# Nanobody design against Multimerin-2

A tyrosine on a strand of Multimerin-2, from the scallop Mizuhopecten yessoensis, meets all three binding loops of this nanobody: CDR1 and CDR2 rest against it, and CDR3 hydrogen-bonds to its backbone. All structures and outcomes here are computed, not measured.

Target sequence: MNNGHDYHPSTGEFTCDVAGMYLFTLSANVSPGHEMLFCMKYNGHHWRYMAASGSGSHHQTASVSALYRMKHGDIMTVELTRNTDNTMATTTFEGVLLY

Starting nanobody: EVQLQASGGGLVQAGGSLRLSCAASGSISGIVQRAWYRQSPGKERELVAKSLMGFIDYADSVKGRFTISNDAAKNTVDLQMNSLKPEDTAVYYCNALKEGPGVDPSPVTDVWGQGTQVTVSS

Modelled complex:
């Protein structure tokens, strides 16, 4: 599960079949006046955070990309760590095997 | 390596104020959280205040009395403590969570400073 049109907490999960170096990219477009904090977690451990915080009347886009050497059976998930406002955001989560 | 140095503790009367400061030095890139914890005699260490990627949380017992803030010029994270009560007496510890390097990452790890004693007399 890499992404969807509407983000829902705790729904993204990537399970590694082929061991290798992966590039993970997480992006979100967040509605004005809303704050969101995401975390990519490998095997349940917090790994990389992404914060997006709108001020004023504009949507804010945030993204993070990071490399991780995955072994067979490793799991990468996306957690919405902080969202107090039931915010709608457009999110994309992708993992690409590089080698 | 990150090193944290806490300062500003002392003896203060109930109702008084005190400002703690935690200086970070060394390899400070990758720090995602700065926090203050405290430990009273006979109790477990507890979170007092944290700033995670700019999102601030306080323990219920200190809300409205304590304020965590960054001073980027000094590389410090301060805890302003107002309306102090005898129950606030503790050793205060500063803490940071640091993300590992991007190519061969480890999970985030804790870094701890030495404690500073705060004593609030009635």
């Amino acid at each position: 599960m890499n992404n969807g049109h509407d983000y829902h907490p705790s729904t993204g999960e990537f399970t590694c079949d082929v061991a290798g170096m992966y590039l993970f990219t997480l992006s979100a477009n967040v509605s004005p006046g809303h704050e969101m904090l995401f975390c990519m977690k490998y095997n349940g451990h917090h790994w990389r955070y992404m914060a997006a915080s709108g001020s004023g009347s504009h949507h804010q886009t945030a993204s993070v990309s990071a490399l991780y050497r995955m072994k067979h059976g490793d799991i990468m998930t996306v957690e919405l760590t902080r969202n107090t406002d039931n915010t709608m955001a457009t999110t994309t989560f992708e993992g690409v095997l590089l080698y | 390596e990150v090193q944290l140095q806490a300062s500003g503790g002392g003896l203060v009367q109930a109702g008084g104020s005190l400002r703690l400061s935690c200086a970070a030095s060394g390899s400070i890139s990758g720090i995602v959280q700065r926090a203050w914890y405290r430990q009273s005699p006979g109790k477990e260490r507890e979170l007092v205040a944290k700033s995670l990627m700019g999102f601030i949380d306080y323990a219920d017992s200190v809300k409205g009395r304590f304020t965590i803030s960054n001073d980027a010029a000094k590389n410090t994270v301060d805890l302003q403590m107002n309306s102090l009560k005898p129950e606030d007496t503790a050793v205060y510890y500063c803490n940071a969570l640091k993300e590992g390097p991007g190519v061969d990452p480890s999970p985030v790890t804790d870094v701890w400073g030495q404690g500073t004693q705060v004593t609030v007399s009635s």

Numbering runs sequentially along each chain, not by an antibody scheme. Changes are always in the binder, and each variant is built from and compared with the working design, the best so far.

1. Does the L52R, D57N, S106T variant bind more tightly or more loosely than the working design? Far more loosely, by prediction, with no reliable pose. In CDR2, L52 lies against target L37 and Y49, and D57 forms a salt bridge with target R82. Adding charge to the hydrophobic contact while neutralizing the acid probably matters more than changing peripheral S106 in CDR3.

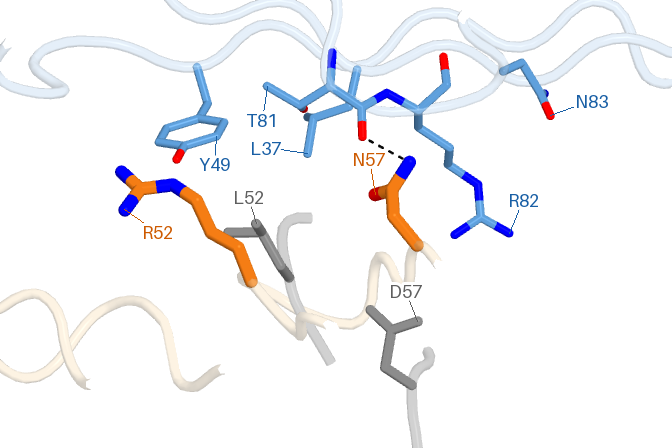
L52R and D57N, with old side chains gray and new ones orange, near target L37, Y49 and R82 in blue. Throughout, dashed lines are the polar contacts of just the one model drawn; a bond that most other predictions lack is treated as absent in the text.

2. Does combining D57T, G100R, P105F and S106T sacrifice binding strength? Yes, predicted strength falls sharply, and placement becomes uncertain. Threonine cannot keep the salt bridge, and in CDR3 the new arginine may repel target R48. Phenylalanine may also fit poorly where P105 meets target W47 and Y68.

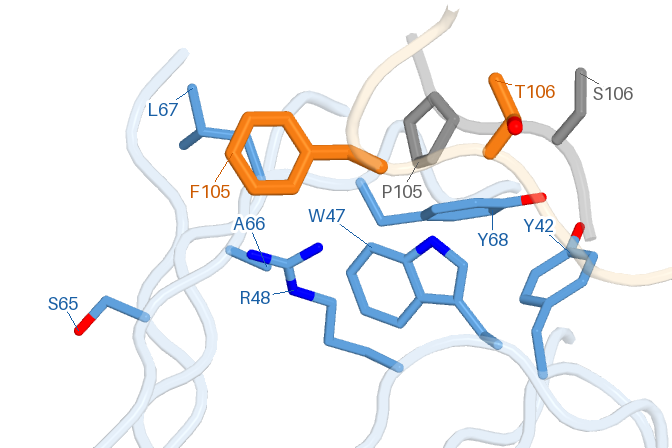
P105F and S106T near target Y42, W47 and Y68.

3. Would E99R, S106R and V108L hurt how the binder sticks? Yes, they are predicted to hurt badly, leaving no dependable pose. In CDR3, E99 rests against target R48 and hydrogen-bonds to the target Y49 backbone, while V108 pairs backbones with target H46. Reversing the charge beside an arginine is a plausible cause.

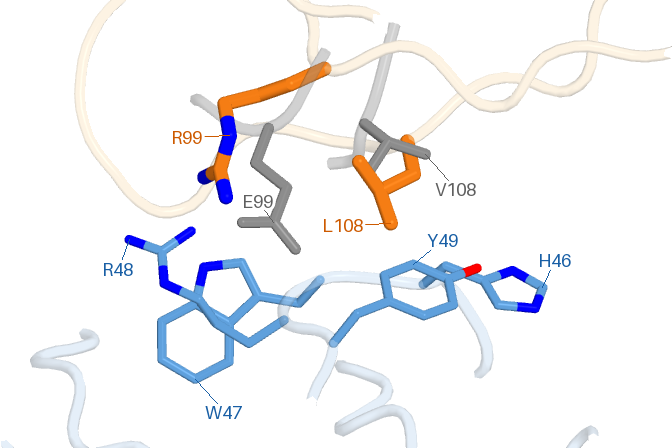
V108L and E99R near target H46, R48 and Y49.

4. Do G100Q and G102Q tighten or loosen binding? Neither; modelled binding is about the same. Q100 keeps the backbone hydrogen bond to target R48, which needs no particular side chain, and position 102 still only grazes target R48 and L67. The changes are not kept.

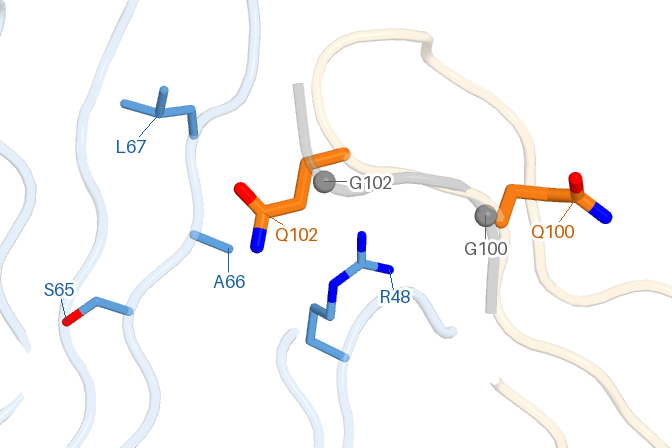
G102Q and G100Q near target R48 and L67.

5. Is strength sacrificed with F55Y, D57K, G100S and S106G? Yes, the predicted loss is large, and no clear pose emerges. The original F55 in CDR2 covers target E35, M36, L37 and R82. Tyrosine adds only a hydroxyl, so the likelier problem is lysine facing positive target R82 in place of an acid.

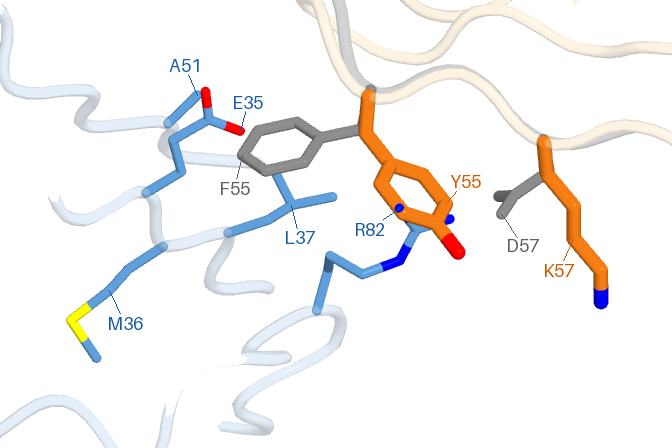
F55Y and D57K, overlaid on the earlier pose, near target E35, L37 and R82.

6. Would V32I, L52M and F55N weaken the binder's hold? Yes, severely, according to the model, which cannot place this variant with confidence. V32 in CDR1 and L52 both lean on target Y49, and their replacements remain hydrophobic. Trading the broad F55 ring for a small polar amide may cost the most.

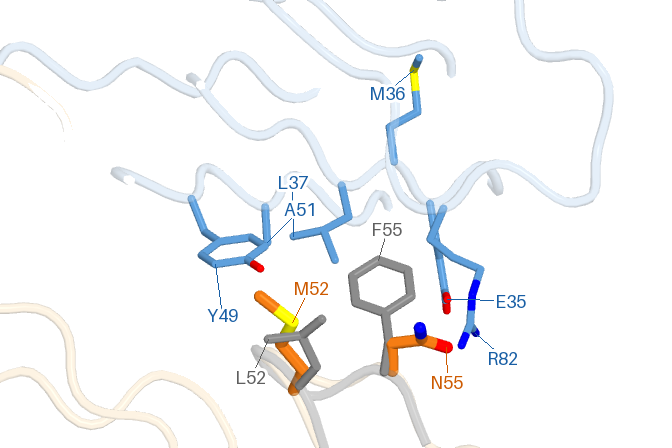
F55N and L52M, overlaid on the earlier pose, near target L37, Y49 and R82.

7. Is binding tighter or looser with E99F, G100W, V103I and S106I? Much looser, as computed, with no settled pose. V103 and S106 only skim the target to begin with. Losing the acid beside target R48 and crowding that spot with aromatic rings seems the likelier explanation.

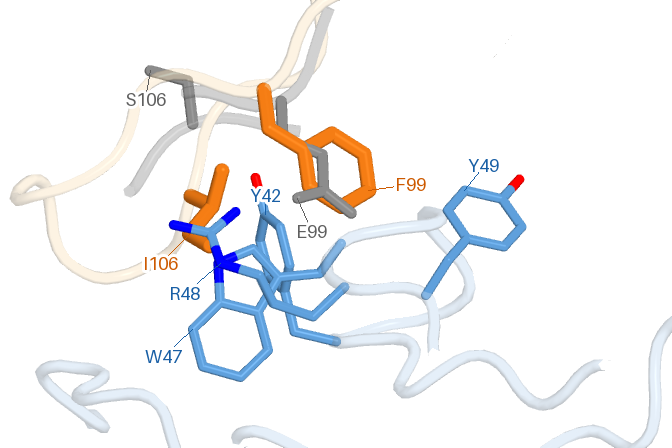
E99F and S106I, overlaid on the earlier pose, near target Y42, W47, R48 and Y49.

8. Do F55W, G100Q and G102Q sacrifice strength? No, predicted strength is roughly preserved. Tryptophan covers the same target residues as phenylalanine, though the pose shifts, binder K50 nears the like charge of target R82, and V108 loses its backbone bond to target H46. Since the glutamines alone are neutral, the larger ring appears tolerated. The working design stays unchanged.

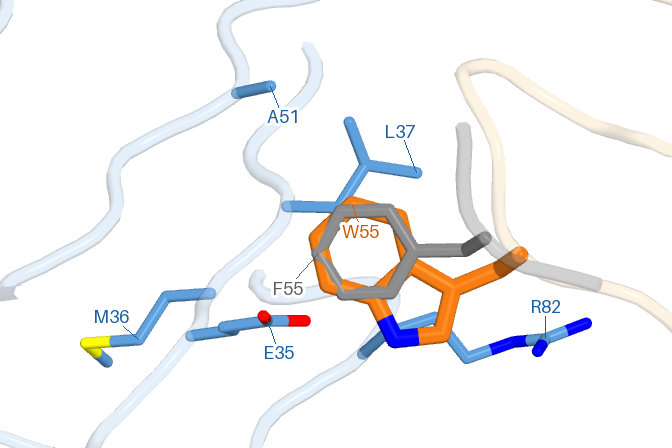
F55W near target E35, M36, L37 and R82.

9. Would G100S, P101S, S106E and P107E hurt binding? Yes, they are predicted to. Position 101 loses its backbone bond to target R48, position 107 leaves target Y42, and P105 leaves target Y68. The shifted pose gains a salt bridge from E99 to target R48 and a backbone bond from G102 to target R69, apparently too little to compensate.

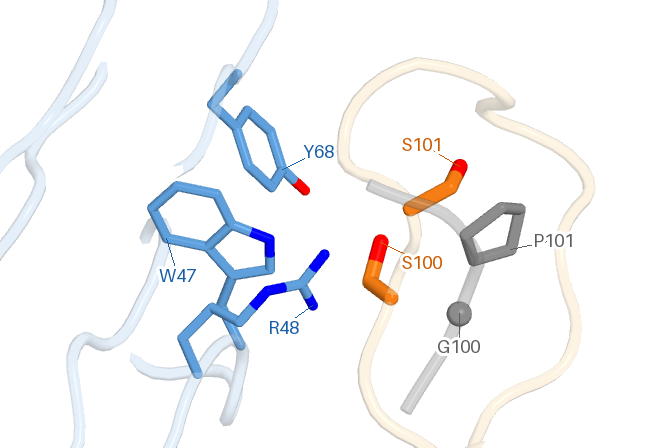
G100S and P101S near target W47, R48 and Y68.

10. Does the I56D, D57W, E99W, P105D variant hold more tightly or more loosely? Far more loosely, the prediction says, and its position is unresolved. Tryptophans replace the acids facing target R82 and R48, while aspartate puts charge where proline meets target W47 and Y68. Any of these could contribute.

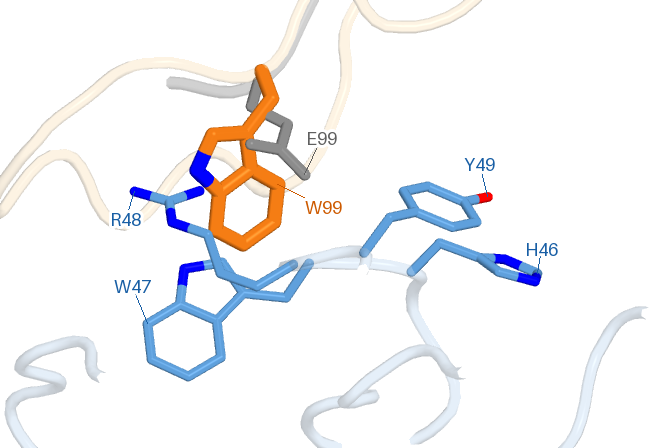
E99W, overlaid on the earlier pose, near target H46, R48 and Y49.

11. Do G100N and P101I cost binding strength? No, predicted strength improves. N100 keeps the backbone bond to target R48, whereas I101 gives up its own and only brushes that residue. The contacts do not explain the gain. Both changes enter the working design.

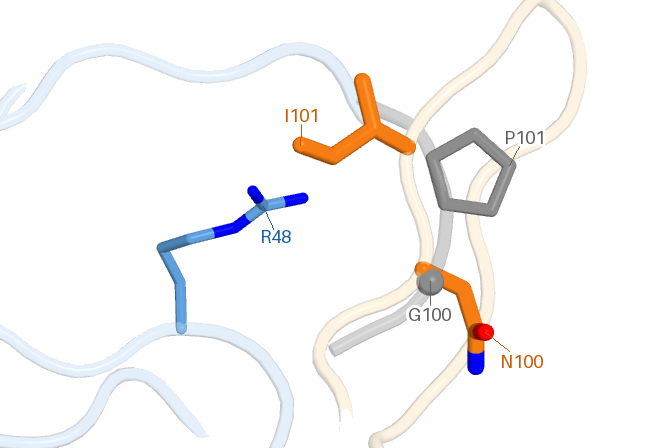
G100N and P101I near target R48.

12. Would V103P, P105K and S106E hurt how the binder sticks? No, they are actually expected to help. Where valine only grazes target M21, P103 nestles against target M21, L67 and Y68 and pairs backbones with target R69, which D104 now also contacts. K105 exchanges packing on target Y68 for a backbone hydrogen bond, and E106 stays peripheral. Closer seating on this largely hydrophobic patch may outweigh the lost backbone bond between V108 and target H46. All three changes carry forward.

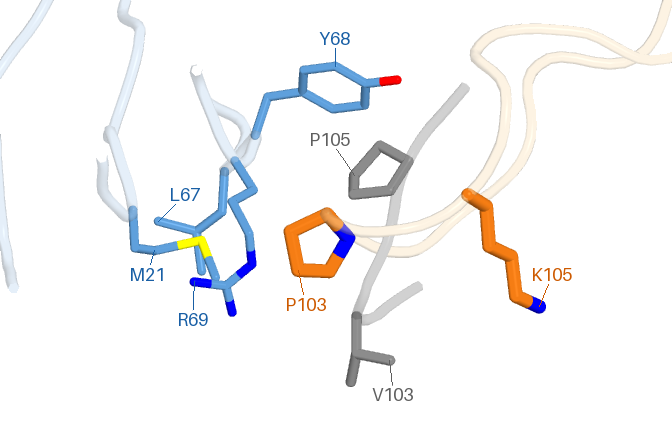
V103P and P105K near target M21, L67, Y68 and R69, with the old binder overlaid on the new pose.

13. Do F55L and N100S make binding tighter or looser? Much looser, in the model. Leucine still reaches target E35 and R82 but no longer M36 or L37, and E99 loses its contacts with target H46. S100 retains the backbone bond to target R48, so the missing ring is the stronger suspect.

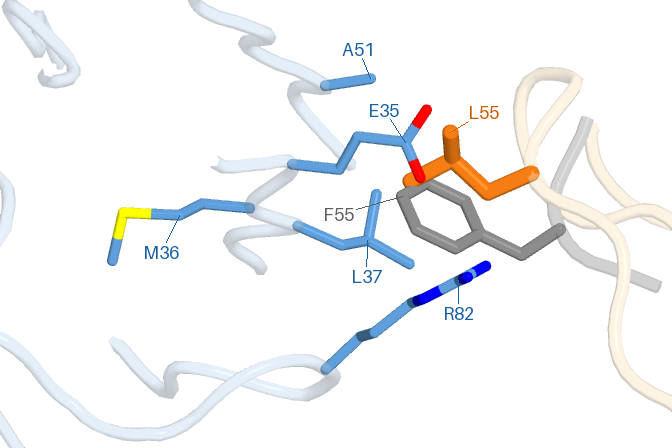
F55L near target E35, M36, L37 and R82.

14. Does combining L52M, P103Q and V108L sacrifice strength? Yes, a great deal of predicted strength is lost. Positions 52 and 108 keep their partners, but Q103 leaves target M21 and L67. D104 also loses a salt bridge to target R69, and K105 its bond to target Y68. Polar glutamine may unseat this stretch of CDR3.

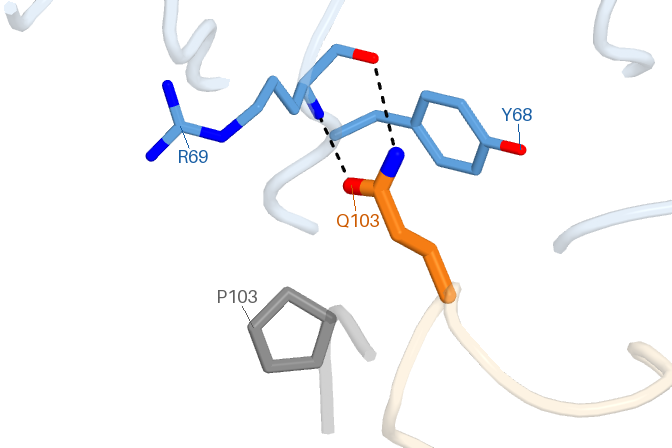
P103Q near target Y68 and R69, with the old binder overlaid on the new pose.

15. Would G30N, G102M, V108M and T109I weaken the hold? No, they are predicted to strengthen it. V108 rests only on target H46, while the longer, flexible methionine also reaches target W47 and Y49. That plausibly outweighs the loss of E99's contacts with target H46. N30 in CDR1 and I109 make no lasting contact, and M102 merely brushes target Y68. All four changes are kept.

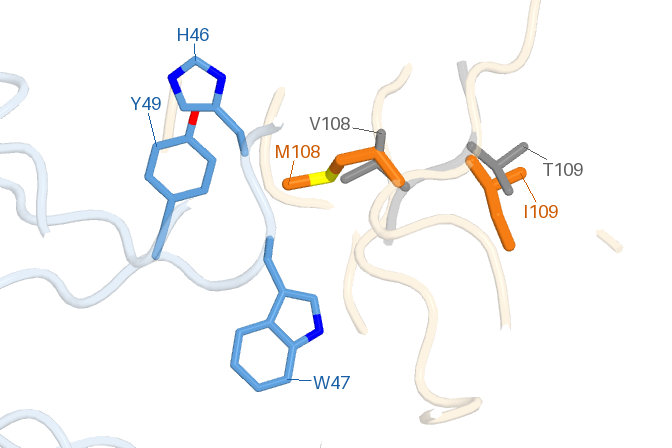
V108M and T109I near target H46, W47 and Y49.

16. Is the D104E, P107G variant a tighter or a looser binder? Looser, by prediction. E104 still lies against target R69, but G107 gives up proline's contacts with target Y42 and W47. Glycine offers those rings little surface and makes the loop more flexible, which may explain the decline even though E106 now reaches target Y42.

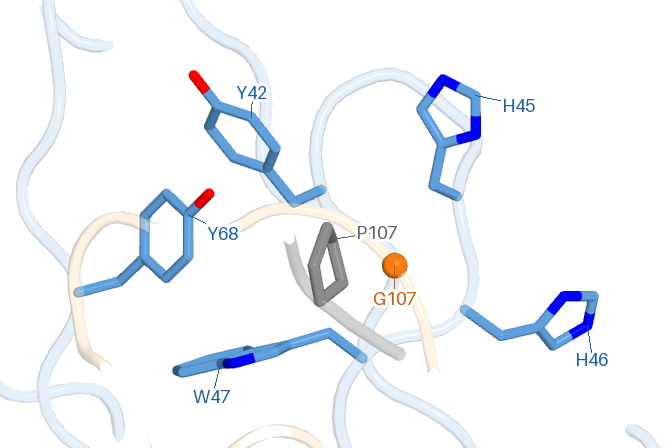
P107G near target Y42, H46 and W47.

17. Do I101P, M102G, P103V and M108V sacrifice strength? Yes, modelled strength drops. Positions 101 and 102 remain marginal, and V103 keeps proline's contacts, including the backbone bond to target R69. The clearest loss is V108 falling short of target W47 and Y49, which supports a role for methionine without isolating it.

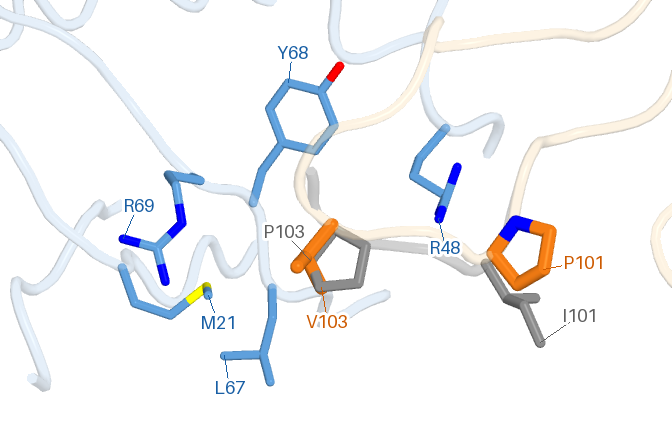
P103V and I101P near target M21, R48, L67 and R69.

The best design overall is variant 15, predicted to bind far better than the start. It carries G30N, G100N, P101I, G102M, V103P, P105K, S106E, V108M and T109I.

Final sequence: EVQLQASGGGLVQAGGSLRLSCAASGSISNIVQRAWYRQSPGKERELVAKSLMGFIDYADSVKGRFTISNDAAKNTVDLQMNSLKPEDTAVYYCNALKENIMPDKEPMIDVWGQGTQVTVSS

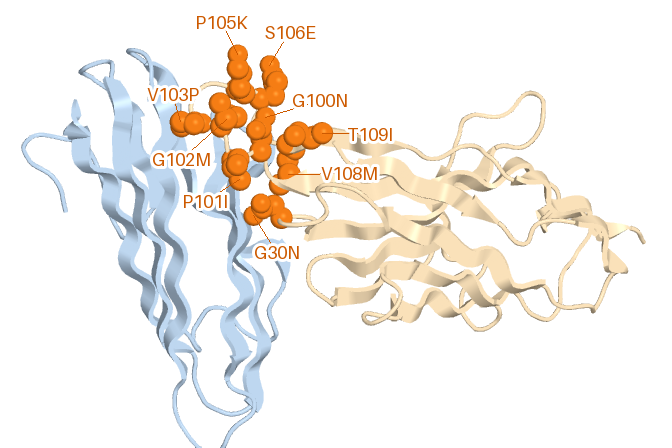
The final complex, with the target pale blue, the binder pale orange and side chains that differ from the start as orange spheres.

Against this target, the predictions favor hydrophobic binder residues V32, L52 and M53 around target Y49, and a large aromatic, phenylalanine or tryptophan, at binder position 55 over target L37. They also favor acids at binder positions 57 and 99, facing target R82 and R48. Every variant replacing either acid fares far worse, though always with other changes present.

Along CDR3, the predictions favor a compact nonpolar residue at 103 against target M21 and L67, proline at 107 against target Y42 and W47, and methionine at 108 spanning target H46, W47 and Y49. Binder positions 100, 103 and 105 hydrogen-bond through their backbones, so loop shape probably matters too. Because the changes come in groups, these preferences are inferences. The predictions argue against positive charge beside the target's arginines, smaller side chains at binder position 55, polar residues on the hydrophobic patches, and glycine at binder position 107.